The target was a DUF7674 domain-containing protein from Actinomycetes.

Target sequence: MQLVSDLVTRIPEFRRTYETHVFHQGGVLPHVFFWDVVQDTVRSFLGEAPDAADWRRTLDFLEEQSARGVLGIDEVIVTSFLGDLPSPQEPGHAIVEQLGPVMAAKFVRIRPLG

Starting antibody Fv, with heavy (HC) and light (LC) chains each numbered sequentially: VH: QVQLQQSDAELVKPGASVKISCKASGYDVTLDAMHWVKQKPEQGLEWIGYILFFFGDAKYNEKFKGKATLTADKSSSTAYMQLNSLTSEDSAVYFCKMNVRGYWGQGTTLTVSS VL: DIVMTQSQKFMSTSLGNRVSVTCKASQNVNNYLAWFQQKPGQSPKTLIYSATNRQSGVPDRFTGSGSGTDFTLTINNVQSEDLAEYFCQQSHSPPATFGGGTKLEIK

A model of the two together, with the target as the first chain:
Amino acid sequence: MQLVSDLVTRIPEFRRTYETHVFHQGGVLPHVFFWDVVQDTVRSFLGEAPDAADWRRTLDFLEEQSARGVLGIDEVIVTSFLGDLPSPQEPGHAIVEQLGPVMAAKFVRIRPLG
Amino acid sequence: QVQLQQSDAELVKPGASVKISCKASGYDVTLDAMHWVKQKPEQGLEWIGYILFFFGDAKYNEKFKGKATLTADKSSSTAYMQLNSLTSEDSAVYFCKMNVRGYWGQGTTLTVSS
Amino acid sequence: DIVMTQSQKFMSTSLGNRVSVTCKASQNVNNYLAWFQQKPGQSPKTLIYSATNRQSGVPDRFTGSGSGTDFTLTINNVQSEDLAEYFCQQSHSPPATFGGGTKLEIK
Repeated sequence: MQLVSDLVTRIPEFRRTYETHVFHQGGVLPHVFFWDVVQDTVRSFLGEAPDAADWRRTLDFLEEQSARGVLGIDEVIVTSFLGDLPSPQEPGHAIVEQLGPVMAAKFVRIRPLG
Repeated sequence: QVQLQQSDAELVKPGASVKISCKASGYDVTLDAMHWVKQKPEQGLEWIGYILFFFGDAKYNEKFKGKATLTADKSSSTAYMQLNSLTSEDSAVYFCKMNVRGYWGQGTTLTVSS
Repeated sequence: DIVMTQSQKFMSTSLGNRVSVTCKASQNVNNYLAWFQQKPGQSPKTLIYSATNRQSGVPDRFTGSGSGTDFTLTINNVQSEDLAEYFCQQSHSPPATFGGGTKLEIK
């Protein structure tokens, strides 16, 4: 899972999330880990988690990785991050408007109604 | 198919050290942890700690700090546990395991005999 | 340390019956609870993770339930190969800790 290791290396605030996840699960379960990434990112966006990774840095990292066009990496971003962003009725849905152009295009394809 | 192959049984004298290995095959272990568990027939199972393949960091049950040292070689997908200053209380079966795949090694029996 | 208690050390049943193995945590462990099966002379095998999720290759007659402090492993339609000892383990807070085990006998 190169995407996970690159995220944790580049954004050190995710190191604690990674270590906690590994202890709870005994290793990395990608969908479960990215659920935590989504939650940390949305809470940061809402100003509710000052110790979490800055949501701008996380979105910038994921936009950069998504733009590379590497099939395996991009599939994880689409299914495990974009797909799990808040629905229109949930707090933090406005973060969808902050996606970079590459991820925004992919988000519209998988969730055309928002 | 994931397999965890542990090194052979050991018979040693008090005061010695041993190094038990656990080799994973059929799976990319890079982002996972290898856990170690001690089992004595009438005392049940005790968690010793884990080693992270990617970072090389270990986390220990306080009970085993100074007794056990966990290391890993991700290029060979092999984890190691060294047990120091052995006494008869260290006689047990030791397992490695990976929770993500639900696999356990076959166990390594350690007998410390005076 | 979080103490995991399996109050029944031994249970006996007949083929086809339903049995329940219980596990109680001394404090909240959310759903970070696993169940293992260990047959005589063998390594443990993971049955259930995250309290309720069946591991790949485990028959659907094994189910896990509960959250927080009270957990149950249920074996429906008990088969002869279910002769084993069953352990719970929490992975909520270090150190990870195991229950004392429950040995299932089949008449």

All structures and effects on binding were predicted computationally, not determined by experiment.

After HC F54L+N99D, the predicted affinity for the target was higher. The starting antibody had no reliable pose, whereas this variant docked with HC L54 against target S5 and HC D99 grazing target G26. Neither substitution could be credited alone, and both entered the parent sequence, the best design so far.

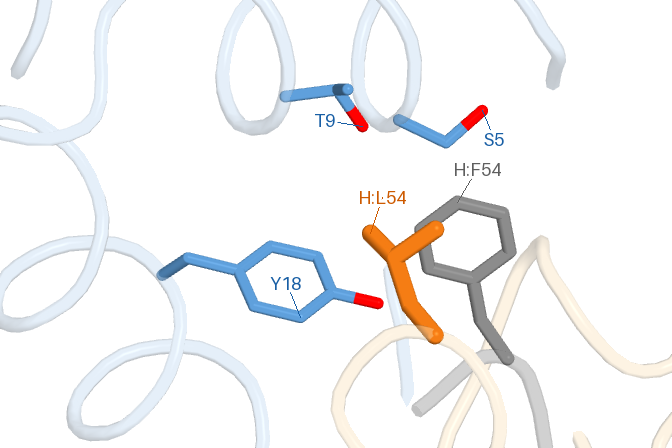
HC F54L near target S5, T9 and Y18, with the old side chain gray, the new one orange and target residues blue. Throughout, dashed lines are the polar contacts of just the one model drawn; a bond that most other predictions lack is treated as absent in the text.

With HC F55D, the binder likely ranked below the parent sequence. The phenylalanine in CDR-H2 had packed against target V8, R15 and Y18, while aspartate offered only a salt bridge to R15. An exposed charge pair probably could not repay the loss of that broad nonpolar contact.

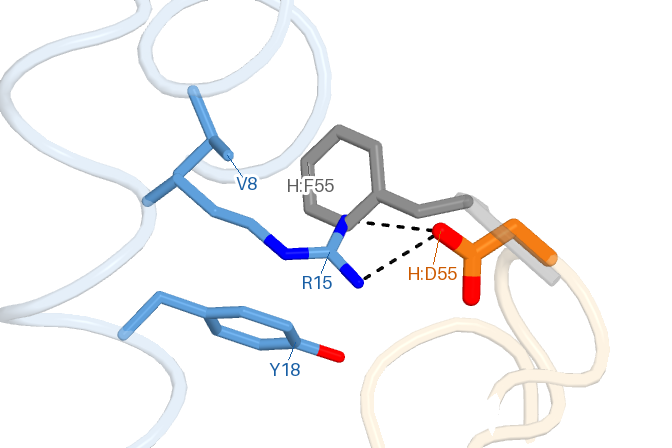
HC F55D beside target V8, R15 and Y18.

HC L52F seemed to diminish predicted affinity. The ring kept leucine's contacts with target Y18 and E19 and also reached V22. However, hydrogen bonds to target G26 and H24 changed partners, suggesting that the extra bulk shifted the antibody into a poorer fit.

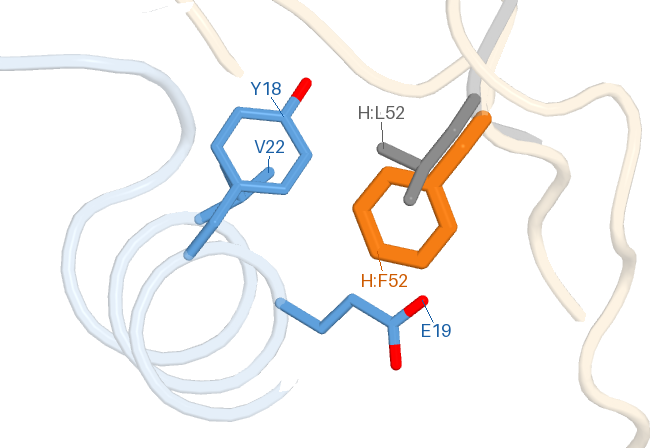
HC L52F beside target Y18, E19 and V22.

With HC L52T+LC Y32R introduced, predicted affinity fell sharply. HC L52 had rested on target Y18 and E19, and LC Y32 on target H24, but the variant could not be placed reliably. Making both contact points more polar may have removed too much packing.

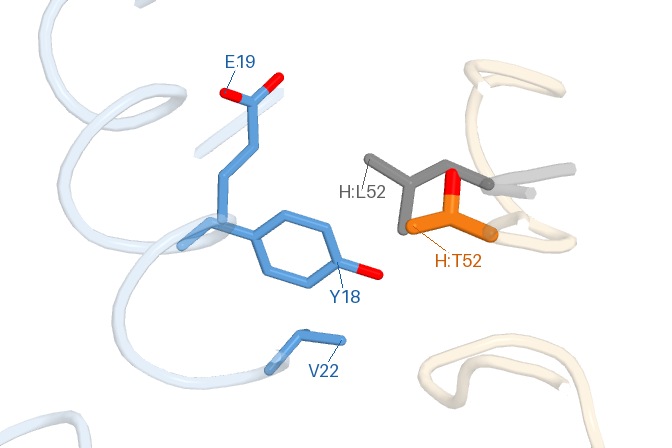
HC L52T with target Y18, E19 and V22.

The HC D28G variant was predicted to associate with the target more readily and became the parent sequence. The CDR-H1 aspartate had only brushed target Q2, and glycine made no lasting contact, so the benefit was probably indirect. Despite some lost contacts, HC L54 now also packed against target V8 and Y18, and LC Y32 hydrogen-bonded to target H24.

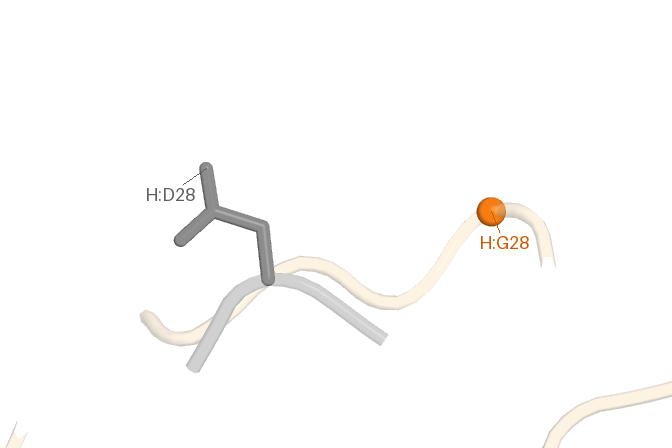
HC D28G, with the old binder overlaid on the new pose and no target residue close enough to draw.

After HC D57T+G102K, predicted affinity was much lower. Threonine replaced an acid lying near target E19 and hydrogen-bonded to target R15, while neither glycine nor lysine at HC 102 engaged the target. Elsewhere, HC D32 lost its hold on target V28 and HC H35 left target G26, pointing to a disturbed grip on the target's loop.

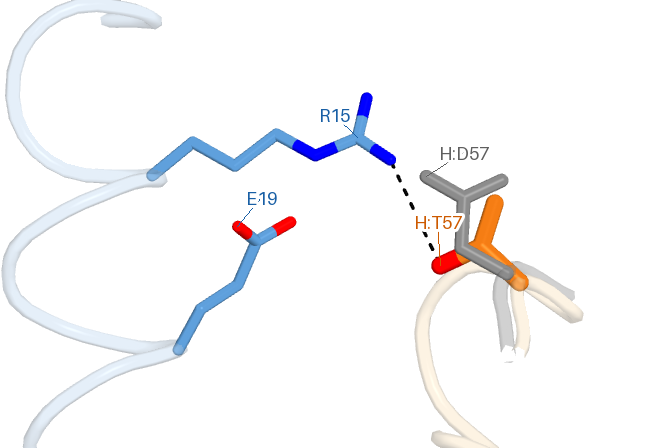
HC D57T, one substitution of the pair, near target R15 and E19.

With HC D57T alone, the binder likely ranked alongside the parent sequence, which was retained. The like-charge pairing with target E19 again gave way to a hydrogen bond with R15, but HC K59 lost its salt bridge to E19. These effects may have cancelled, which cast suspicion on HC G102K in the preceding variant.

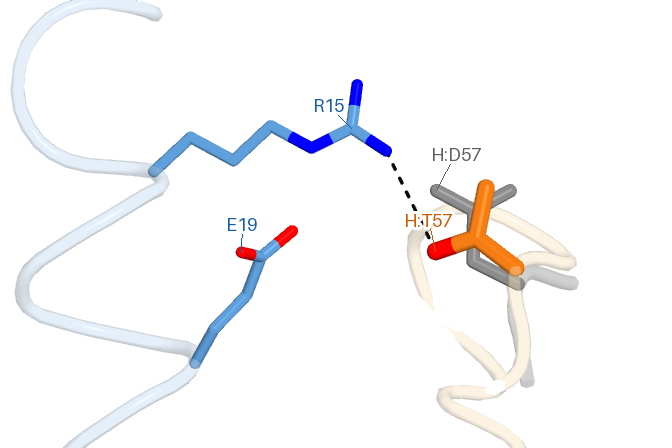
HC D57T near target R15 and E19.

HC F55Q+V100P+LC H92L seemed to diminish predicted affinity greatly, leaving no dependable pose. The substitutions removed the ring covering target V8, R15 and Y18, put a rigid proline where valine had met target Q25, G27 and L29, and altered a residue whose backbone had bonded to target H24. Their individual costs could not be separated.

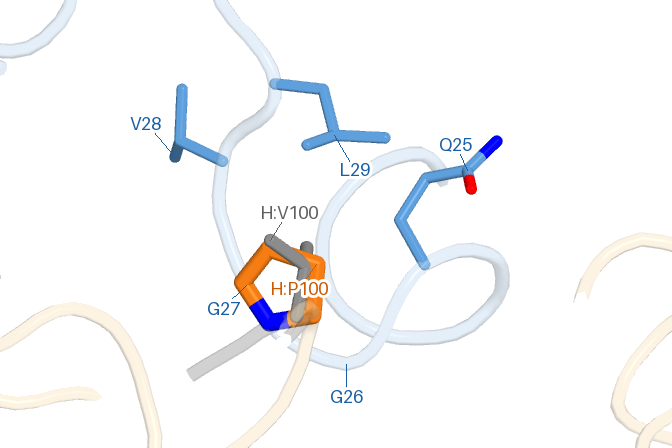
HC V100P beside target Q25 through L29.

With HC L54V+LC Y32R introduced, predicted affinity fell. Valine still touched target S5, V8 and Y18, and arginine preserved both the packing and the hydrogen bond at target H24. LC S91 lost its packing on target F23, but the largely unchanged contacts did little to explain the decline.

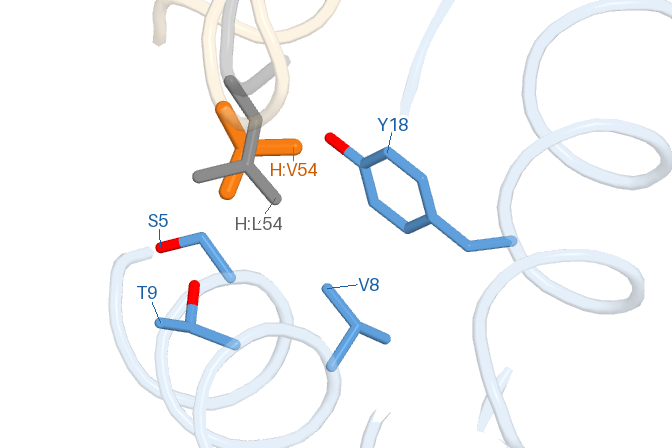
HC L54V beside target S5, V8, T9 and Y18.

The HC G102K variant was predicted to associate far less readily than the parent sequence. This CDR-H3 position had no stable target contact before or after, yet HC Y50 and HC K59 lost their bonds to target E19, and HC V100 left target Q25. Replacing a flexible glycine with lysine directly beside HC R101 may have reshaped the loop.

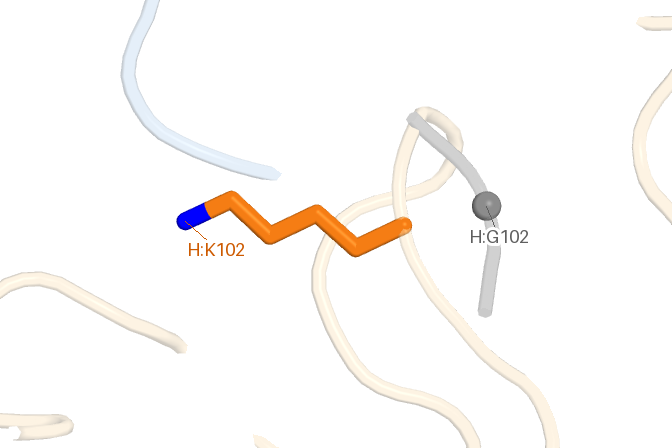
HC G102K, with no target residue close enough to draw.

After HC D57S+LC Y32F+S91G, predicted affinity was much lower, and no convincing pose emerged. Besides removing the acid near target E19, the variant lost the tyrosine hydroxyl and the serine side chain from two residues that had packed on and hydrogen-bonded to target H24. Weakening that site twice over was a plausible cause, though not an isolated one.

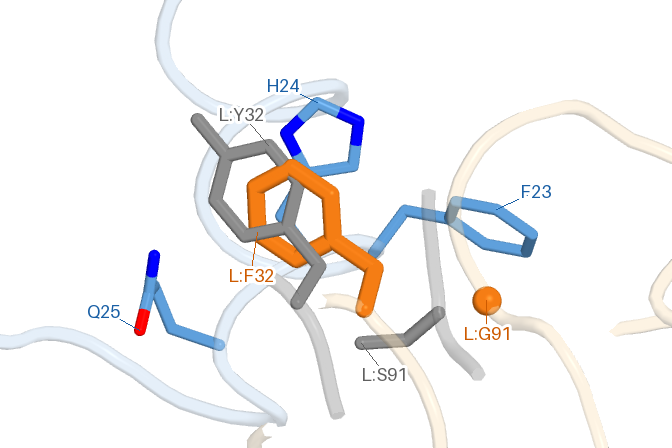
LC Y32F+S91G around target F23, H24 and Q25.

With LC L33V, the binder likely ranked level with the parent sequence. Neither side chain made a persistent target contact, so this conservative CDR-L1 change apparently left the interface alone. It was not carried forward.

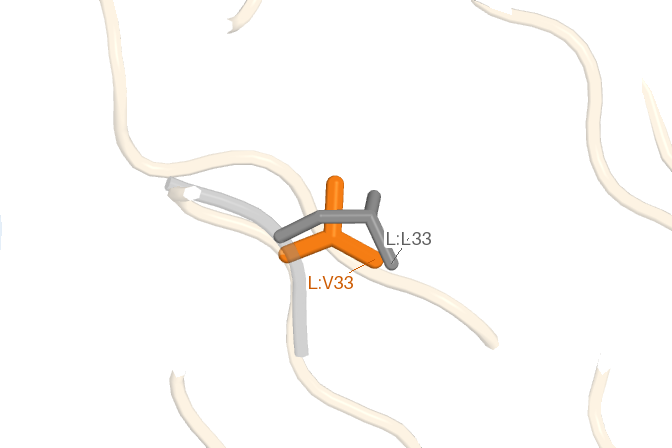
LC L33V, with no target residue close enough to draw.

LC S91N+P95Q seemed to cut predicted affinity severely. Asparagine bonded to the backbone of target F23 and H24 but lacked serine's packing against them, and glutamine gave up proline's faint contact with F23. Heavy-chain contacts with target G26 and V28 also disappeared, suggesting that the larger polar residues in CDR-L3 displaced the antibody.

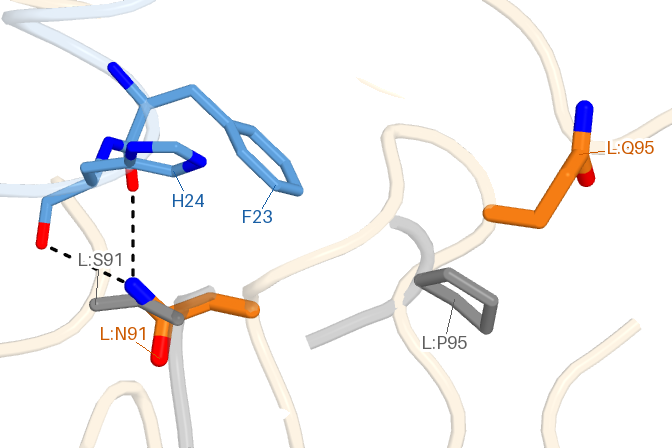
LC S91N+P95Q near target F23 and H24.

With HC L52H+LC Y32N introduced, predicted affinity dropped steeply and the pose became uncertain. The leucine had packed against target E19 and V22, and the tyrosine had both packed on and bonded to target H24. As with the earlier pair at these positions, polar replacements probably failed to reproduce the packing.

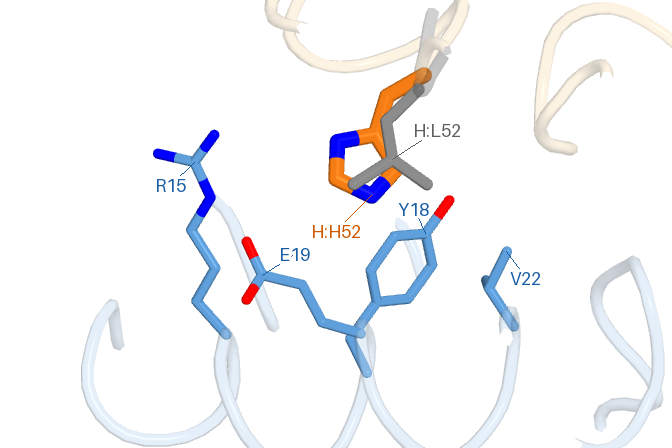
HC L52H with target R15, Y18, E19 and V22.

The HC V100L variant was predicted to associate less readily than the parent sequence. Valine had fitted against target Q25, G27 and L29, whereas leucine met G26 and L29. HC D32 and HC H35 also lost contacts with this loop, so the longer side chain may have nudged it out of place.

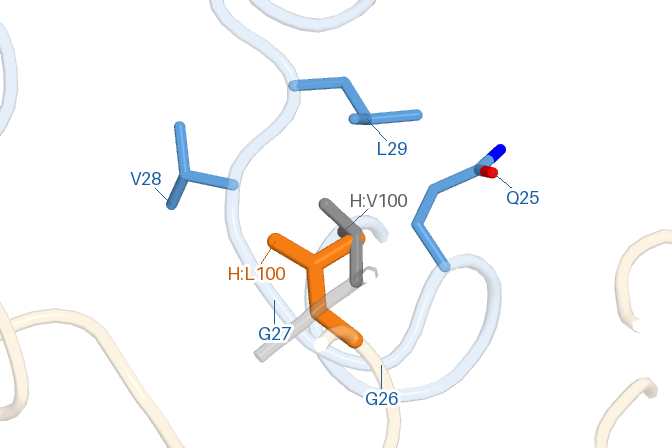
HC V100L beside target Q25 through L29.

After HC D57T+R101H+G102K, predicted affinity was higher, and all three substitutions were kept. Threonine again bonded to target R15, histidine grazed target Q25 and G26 where arginine had made no stable contact, and lysine stayed off the target. HC V100 gained a backbone hydrogen bond with target G26 and LC Y49 packed on target L29, although LC Y32 and LC H92 lost their bonds to target H24. Only HC R101H distinguished this variant from the much poorer HC D57T+G102K, so it made the difference in that background, perhaps by removing a positive charge next to the new lysine.

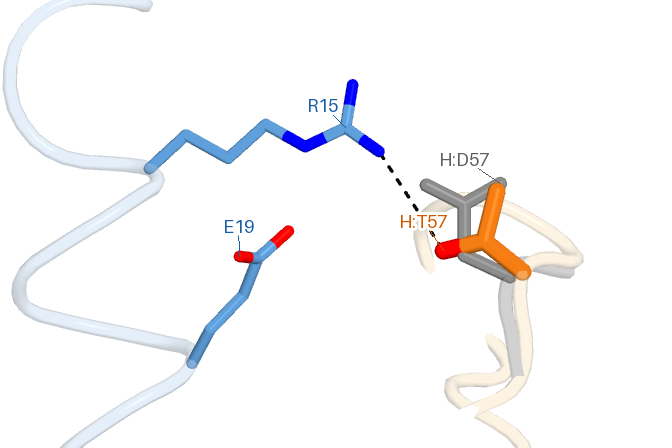
HC D57T, one of the three substitutions, near target R15 and E19.

This variant was the best overall, with a confidently modelled interface and a predicted ranking far above the start. It carried HC D28G+F54L+D57T+N99D+R101H+G102K and an unchanged light chain.

Final sequence: VH: QVQLQQSDAELVKPGASVKISCKASGYGVTLDAMHWVKQKPEQGLEWIGYILFLFGTAKYNEKFKGKATLTADKSSSTAYMQLNSLTSEDSAVYFCKMDVHKYWGQGTTLTVSS VL: DIVMTQSQKFMSTSLGNRVSVTCKASQNVNNYLAWFQQKPGQSPKTLIYSATNRQSGVPDRFTGSGSGTDFTLTINNVQSEDLAEYFCQQSHSPPATFGGGTKLEIK

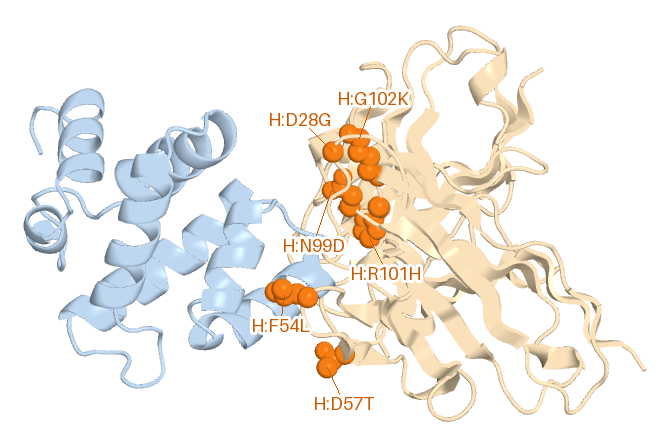
The final complex, with the target pale blue, the binder pale orange and side chains differing from the start as orange spheres.

The predictions favored nonpolar coverage of the target's helical face at S5, V8, R15, Y18, E19 and V22, supplied by leucines at HC 52 and 54 and phenylalanine at HC 55. Hydrogen bonds from HC Y50 to the target E19 backbone and from HC T57 to target R15 accompanied this patch, although the threonine alone brought no gain. Target F23 sat among HC W47, HC Y50, LC S91, LC P94 and LC A96, while target H24 was best served by tyrosine at LC 32 and a small serine at LC 91. The target's G26 to L29 loop favored a compact valine at HC 100, supported by HC D32, HC H35 and LC Y49, with glycine preferred over aspartate at nearby HC 28.

The predictions disfavored extra bulk at HC 52 or 100, an acid at HC 55, and combinations that put polar residues in place of packing ones. Lysine at HC 102 was costly beside arginine at HC 101 but acceptable in the variant with histidine there, so these CDR-H3 neighbors were best judged together.